Target, a PEP-utilizing enzyme from Bacillota: MPLTGQGRRNGRILTRPEDGDQLQPGEILVTSTTNIGWTPLFPKAAAIVTDVGAPLSHAAIVARELGIPVVVGCGDATAKLVTGDRIVVDGGQGTVRILEKIRESEDQTES

Starting binder, a nanobody: DVQLVESGGGLVQPGGSLRLSCAASESISSYKLLAWYRQGPGEQRELVAVILSKGLQDYADSVKGRFTISRDNAKNMVYLLMSNLRPEDTAVYYCNRIRGEPWGQGTQVTVSS

The two are predicted to dock like this:
Amino acid sequence: MPLTGQGRRNGRILTRPEDGDQLQPGEILVTSTTNIGWTPLFPKAAAIVTDVGAPLSHAAIVARELGIPVVVGCGDATAKLVTGDRIVVDGGQGTVRILEKIRESEDQTES
Amino acid sequence: DVQLVESGGGLVQPGGSLRLSCAASESISSYKLLAWYRQGPGEQRELVAVILSKGLQDYADSVKGRFTISRDNAKNMVYLLMSNLRPEDTAVYYCNRIRGEPWGQGTQVTVSS
């Protein structure tokens, strides 16, 4: 599995797969749960984070098939993160770390 | 310049079966994701099935248990086997690898008694 998922990436919080065109290549997709409608977005993401899920959830299974880092079952990732936060996902350890909140750096509020 | 051409549609009675085909103009073995979509009259196009490069399949709830997606990399084909068809499955069906590629002409499936 990729251990390089420790690069600094912007999180993208989406609540609906219909908003998937907002996900920029290389961002980390953060959502509550996923289903087939989300699957087309996964190849674009650098990593996947979900609030809900177990090791055999849709998100975990699809991400594993595609070889991208995933952390499921975070509980409140969508409540604690906002789009533009810089985060690091470690799929091997199952951790998500916030490196920088968007409000802390004026240079990093540039999109 | 990948071309995906759908075929195999037709008129079928409720409860019937039909197999759709999607022929690719180049090797599909490197495609990470292939999918079937459908669009009914006056409706938005909806995703019905996906198949990933290593064989994982997933389906919309409305077709789960009735449709089976498959791929044959040697023949550069993607298939959708549709069983126990219902009138609400009536639509134009499209095959696509997604990522911003143009849609093909599709193939019409009509389920009518």

The site is a helical surface of the target, where I36, P40, P43, I61, V62 and L66 lie among the more polar T39, H58 and E65. The starting nanobody meets it mainly through CDR2, along with L33 in CDR1 and framework L47.

Mutations are always in the binder, and numbering is sequential along each chain, not by an antibody scheme. All structures are computed and each outcome comes from comparing modelled interfaces, so nothing here is measured.

## Candidate 1

Is L33F with S53Y bad news for binding?

Yes, the prediction is worse. Originally L33 rests against target T39, and S53 in CDR2 grazes target E65. With both rings added, the binder cannot be placed reliably. Crowding is plausible, but either mutation could be responsible.

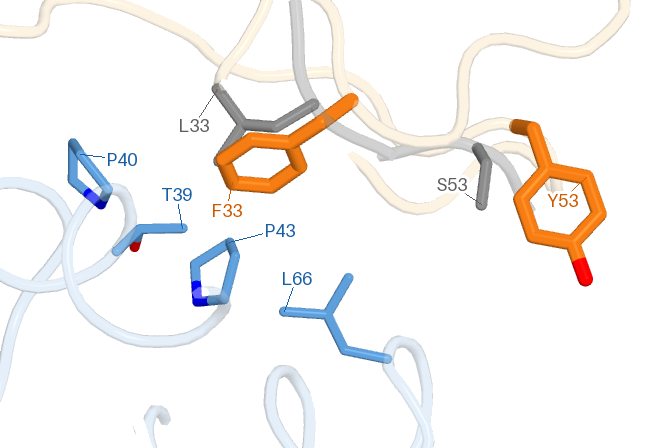
L33F and S53Y near target T39, P40, P43 and L66, with old side chains gray, new ones orange and target residues blue. The close-ups each come from a single predicted structure, whose polar contacts are dashed; the text goes by what most predictions agree on, which may be fewer bonds.

## Candidate 2

What is the expected binding outcome of D58I?

Likely improved over the start. In CDR2, D58 lies against target I36 and hydrogen-bonds to target H58. Isoleucine packs against both, although binder L52 loses target L66. This largely nonpolar patch probably suits a hydrocarbon better than a carboxylate, which is costly to strip of water. This candidate becomes the current lead.

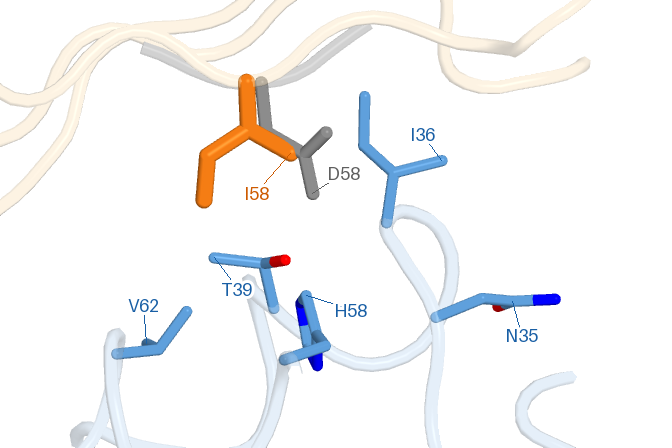
D58I among target N35, I36, T39, H58 and V62.

## Candidate 3

Does L56T leave binding intact?

No, it is predicted to impair it. L56 in CDR2 spans target I61 and E65. Threonine adds a hydrogen bond to E65 but no longer reaches I61, and in this setting the bond apparently fails to repay the lost packing.

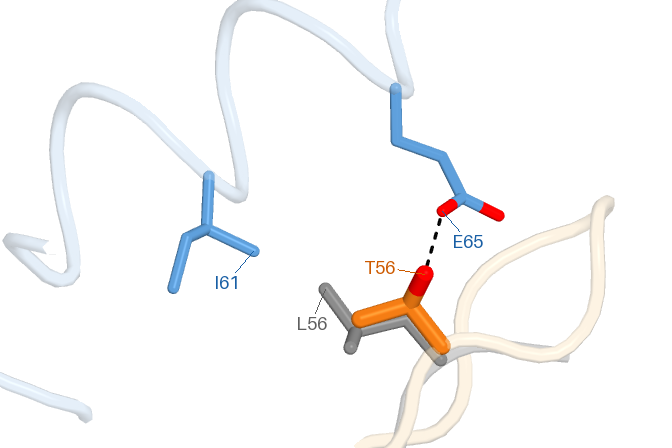
L56T beside target I61 and E65.

## Candidate 4

Is K54S with R99N bad news for binding?

No, the prediction is good news. In CDR3, R99 hydrogen-bonds to the backbone of target P17 and E18, whereas N99 sits against target P40 and bonds to its backbone. In CDR2, S54 gives up the lysine's packing and backbone hydrogen bond with target E65.

The binder also shifts: its K32 and L33 meet target L66, its S53 replaces G55 in bonding through the backbone to target E65, and its L56 leaves that glutamate. The new seating may explain the gain, though neither mutation can be credited alone. Both are kept.

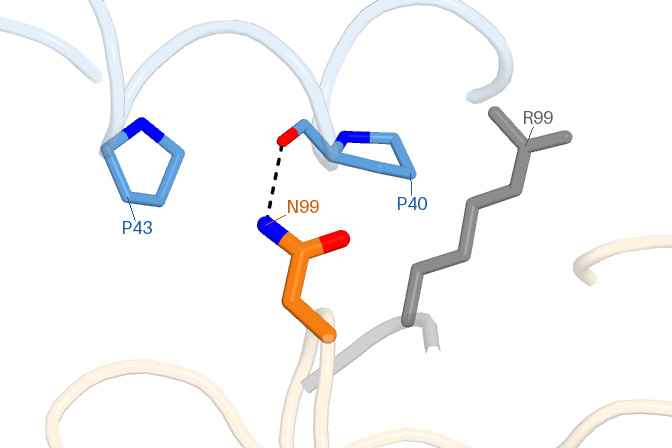
R99N near target P40 and P43, with the old binder laid onto the new pose.

## Candidate 5

How is binding expected to change with L52K and L56R?

It is likely much weaker than in the current lead. In CDR2, L52 leans on target E65 and L56 just brushes target I61. Positive charges might seem a match for the glutamate, yet no dependable pose emerges, perhaps because the surrounding surface is hydrophobic.

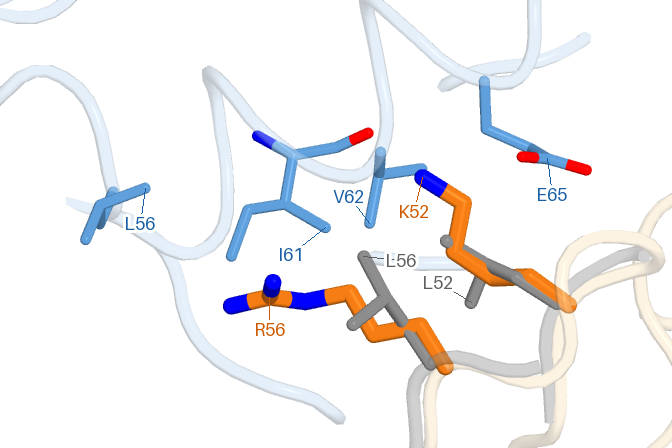
L52K and L56R laid onto the earlier pose, near the target's own L56, I61, V62 and E65.

## Candidate 6

Do K32R and L33I leave binding intact?

No, predicted binding falls sharply. In CDR1, K32 touches target E65 and L66, and L33 also touches L66. Neither replacement holds a steady contact. Charge and hydrophobicity are conserved, which suggests that shape matters here.

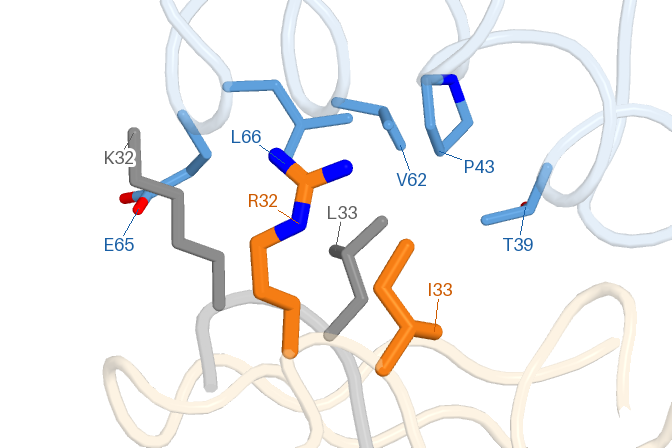
K32R and L33I near target T39, P43, V62, E65 and L66.

## Candidate 7

Would L33I with S53M be bad news for binding?

Yes, modelled binding is weaker. I33 keeps target L66 and adds T39, but binder I98 loses its own contact with that threonine. M53 forfeits the serine's backbone and side-chain hydrogen bonds to target E65, a plausible cause that this pair cannot isolate.

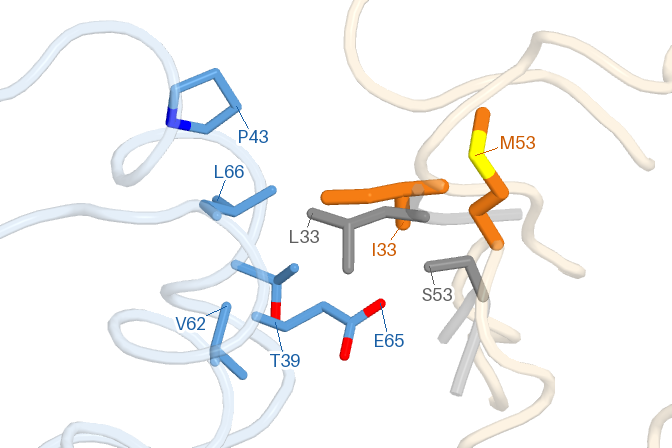
L33I and S53M with target T39, P43, V62, E65 and L66.

## Candidate 8

What binding outcome is expected from L33V with V50I?

Likely a severe loss. In the current lead, L33 contacts target L66 and V50 in CDR2 contacts target I36. The variant has no trustworthy pose. Shortening one side chain while enlarging the other may spoil the fit.

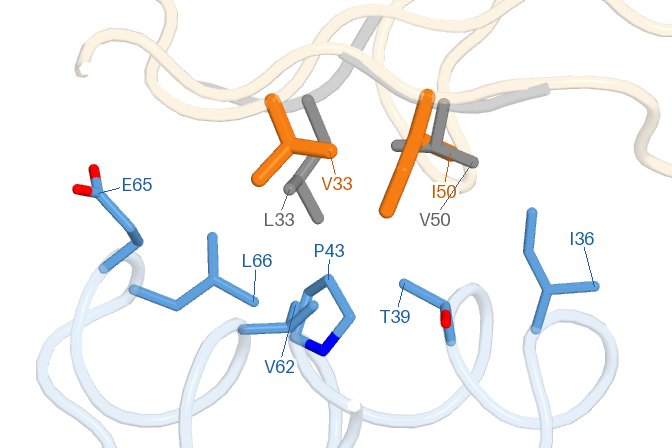
L33V and V50I near target I36, T39, P43 and L66.

## Candidate 9

Does binding stay intact with K32R, L52F and S54D?

No, it is predicted to suffer greatly. F52 extends the leucine's contact from target E65 to I61 and V62, while R32 keeps target L66 and bonds to the backbone of target E65. However, D54 puts a negative charge beside that glutamate, and binder S53 loses its hydrogen bonds to it. Repulsion probably outweighs the added packing.

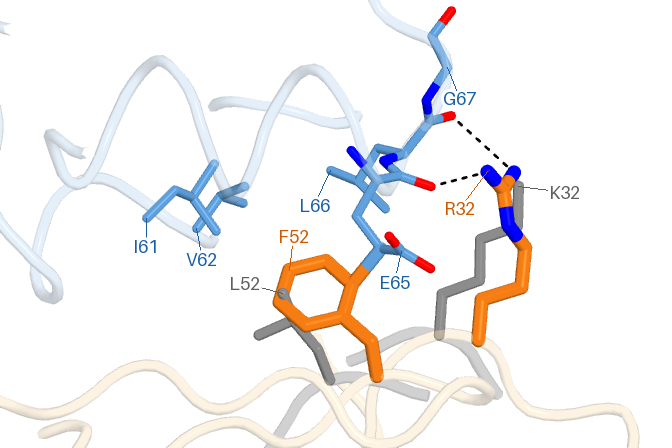
L52F and K32R near target I61, V62, E65 and L66.

## Candidate 10

Are S29A, Y31I, L33M and L52F together bad news for binding?

No, they are predicted to help. The flexible M33 reaches target P43 as well as L66, and F52 covers target V62 and L66 as well as E65. CDR1 positions 29 and 31 make no lasting contact before or after.

At target E65, binder S53 loses its hydrogen bonds, S54 gains one and L56 regains contact. Binder I58 trades target H58 for V62. Broader nonpolar coverage is a likely explanation, and all four mutations enter the current lead.

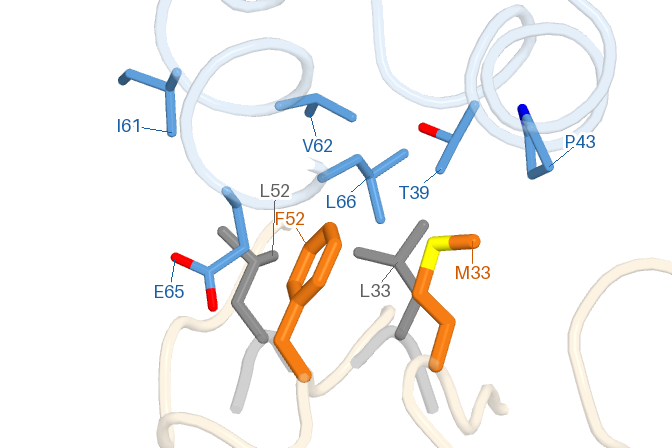
L33M and L52F near target P43, V62, E65 and L66.

## Candidate 11

What is F52K expected to do to binding?

It likely weakens it greatly. The ring lies across target V62, E65 and L66, and with lysine the binder finds no convincing placement. A possible salt bridge seems a poor substitute for a broad nonpolar face.

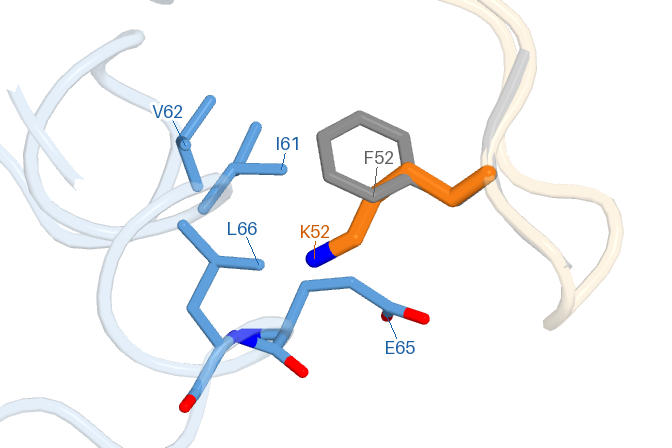
F52K laid onto the earlier pose, beside target I61, V62, E65 and L66.

## Candidate 12

Do I58V and N99W leave binding intact?

No, computed binding declines. I58 touches target I36 and V62, but the shorter valine reaches only I36. W99 retains the asparagine's packing and hydrogen bond at target P40. The contacts point to position 58, though a cost from tryptophan cannot be excluded.

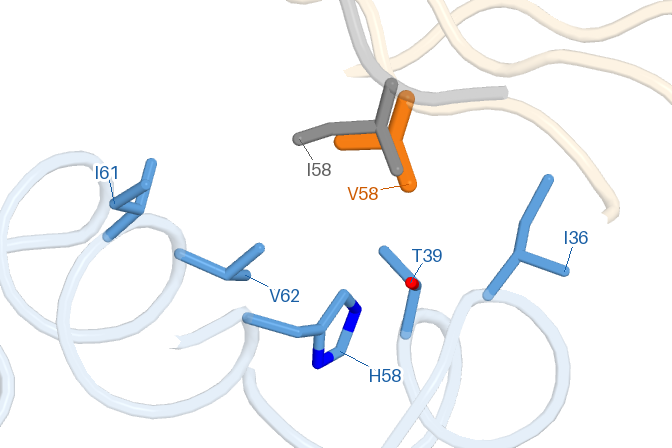
I58V among target I36, T39, H58, I61 and V62.

## Candidate 13

Is F52K with S54H bad news for binding?

Yes, very bad by prediction. The pair removes the ring covering target V62, E65 and L66 and the serine bonded to E65, leaving no reliable pose. F52K does similar harm alone, so little can be learned about histidine.

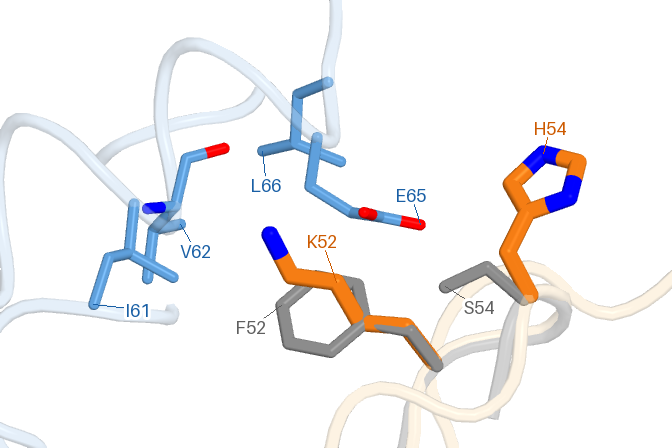
F52K and S54H laid onto the earlier pose, near target I61, V62, E65 and L66.

## Candidate 14

What is the expected binding outcome of L56T, Q57T and Y59M?

Likely improved, and all three CDR2 mutations are carried forward. T56 again exchanges packing with target I61 for a hydrogen bond to target E65. Position 57 still has no steady contact, position 59 still only skims target I36, and F52 loses target L66.

Unlike in candidate 3, binder I58 now picks up target I61, perhaps making the exchange affordable. Both the background and the accompanying mutations differ, so the gain cannot be assigned to T56 alone.

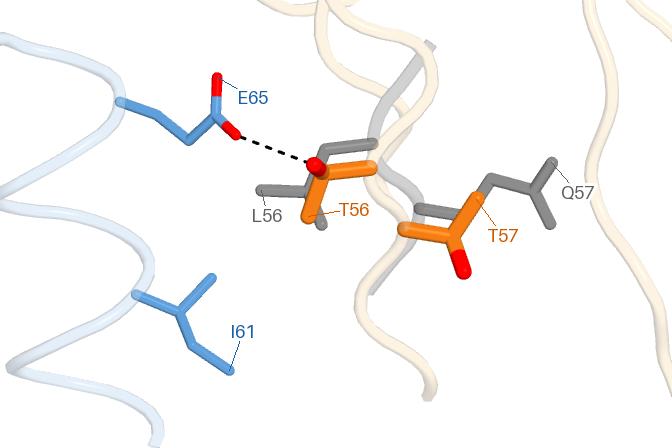
L56T and Q57T near target I61 and E65.

## Candidate 15

Does binding stay intact with F52Y, I58D and N99D?

No, a large loss is predicted. Y52 keeps target E65 but loses V62. D58 keeps target I36 but loses H58 and I61. D99 drops the hydrogen bond to target P40 and hardly reaches it, consistent with a carboxylate having no hydrogen to donate to a backbone carbonyl. All three may contribute.

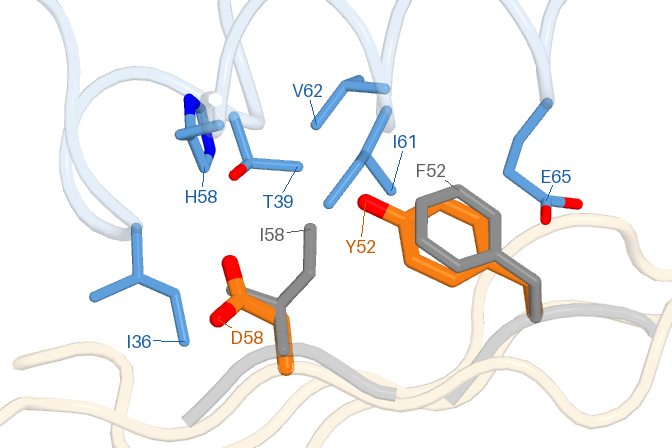
I58D and F52Y near target I36, H58, I61, V62 and E65.

## Candidate 16

Is F52Y alone bad news for binding?

Yes, predicted binding is weaker. Tyrosine contacts target V62 and E65 just as phenylalanine does, and binder I98 even gains target T39. The contacts do not explain the loss, although partly burying a hydroxyl could be costly.

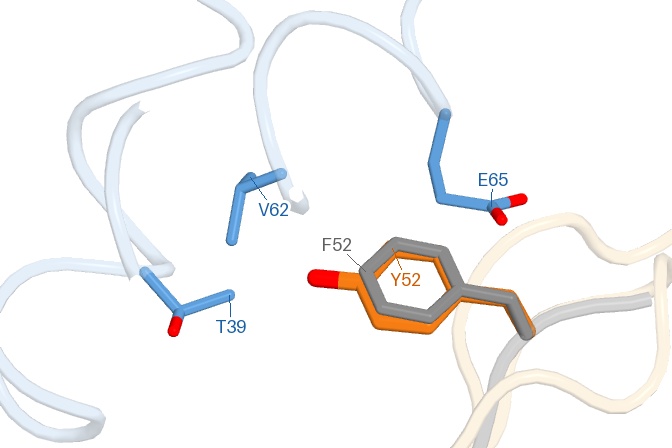
F52Y with target T39, V62 and E65.

## Candidate 17

How is binding expected to respond to F52H?

It is likely far weaker. Phenylalanine lies against target V62 and E65, whereas histidine yields no credible pose. Its smaller, more polar ring probably covers the valine poorly.

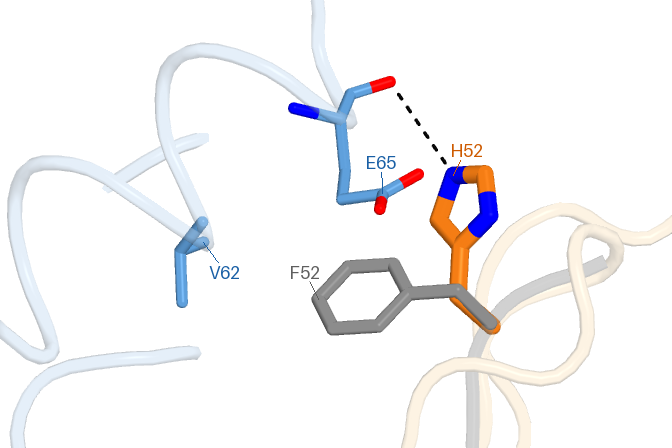
F52H beside target V62 and E65.

## Candidate 18

Do V50F, F52W, S54A and I58F leave binding intact?

No, modelled binding drops steeply. In the current lead, V50, F52 and I58 together cover target I36, H58, I61, V62 and E65, while S54 bonds to E65. The variant cannot be placed with confidence. Three larger side chains may overfill the interface, and alanine lacks the bonding hydroxyl.

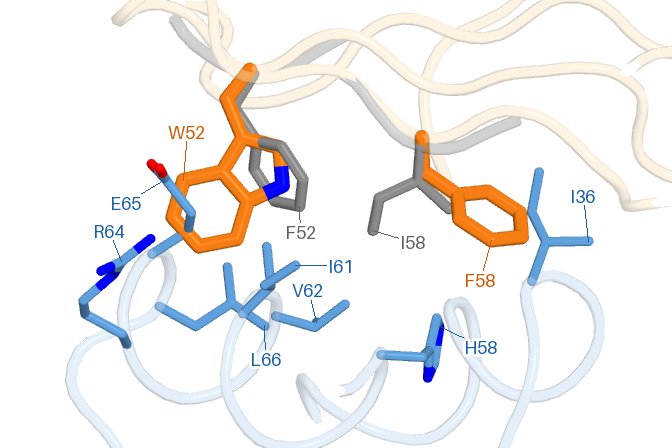
I58F and F52W laid onto the earlier pose, near target I36, H58, I61, V62 and E65.

## The resulting design

The best design is candidate 14: DVQLVESGGGLVQPGGSLRLSCAASESIASIKMLAWYRQGPGEQRELVAVIFSSGTTIMADSVKGRFTISRDNAKNMVYLLMSNLRPEDTAVYYCNRINGEPWGQGTQVTVSS

It carries S29A, Y31I, L33M, L52F, K54S, L56T, Q57T, D58I, Y59M and R99N. Its interface is modelled with confidence, and its predicted binding is far better than that of the start.

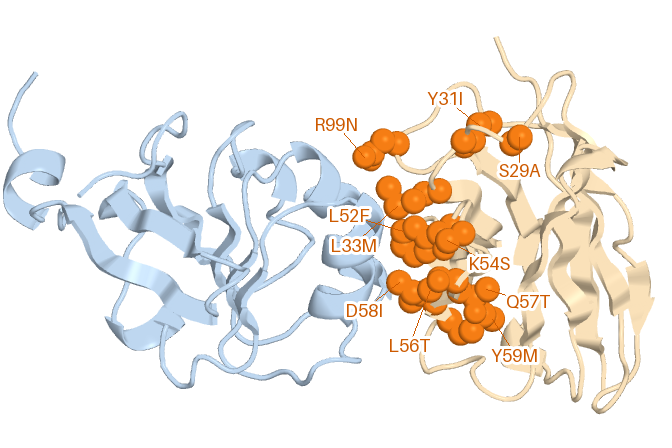
The whole final complex, with the target pale blue, the binder pale orange and side chains that differ from the start as orange spheres.

The predictions favor a closely fitted hydrophobic center. Single mutations give the firmest support to binder F52, over target V62 and E65, and binder I58, against target I36, H58 and I61. Binder L47 and V50 also cover target I36, binder L47 and I98 meet target P40, and the flexible binder M33 spans target P43 and L66.

Around this center they favor neutral hydrogen-bond donors: binder S54 and T56 for target E65, and binder N99 for the backbone of target P40. These, like M33, arrive in groups and are less certain individually, and T56 fares well only in a design where another residue covers target I61.

The predictions disfavor lysine, histidine or even tyrosine at binder position 52, and aspartate at 58. Combined mutations also caution against an acid at 54 or 99, a β-branched residue at 33, a shorter side chain at 58, and several larger rings at once.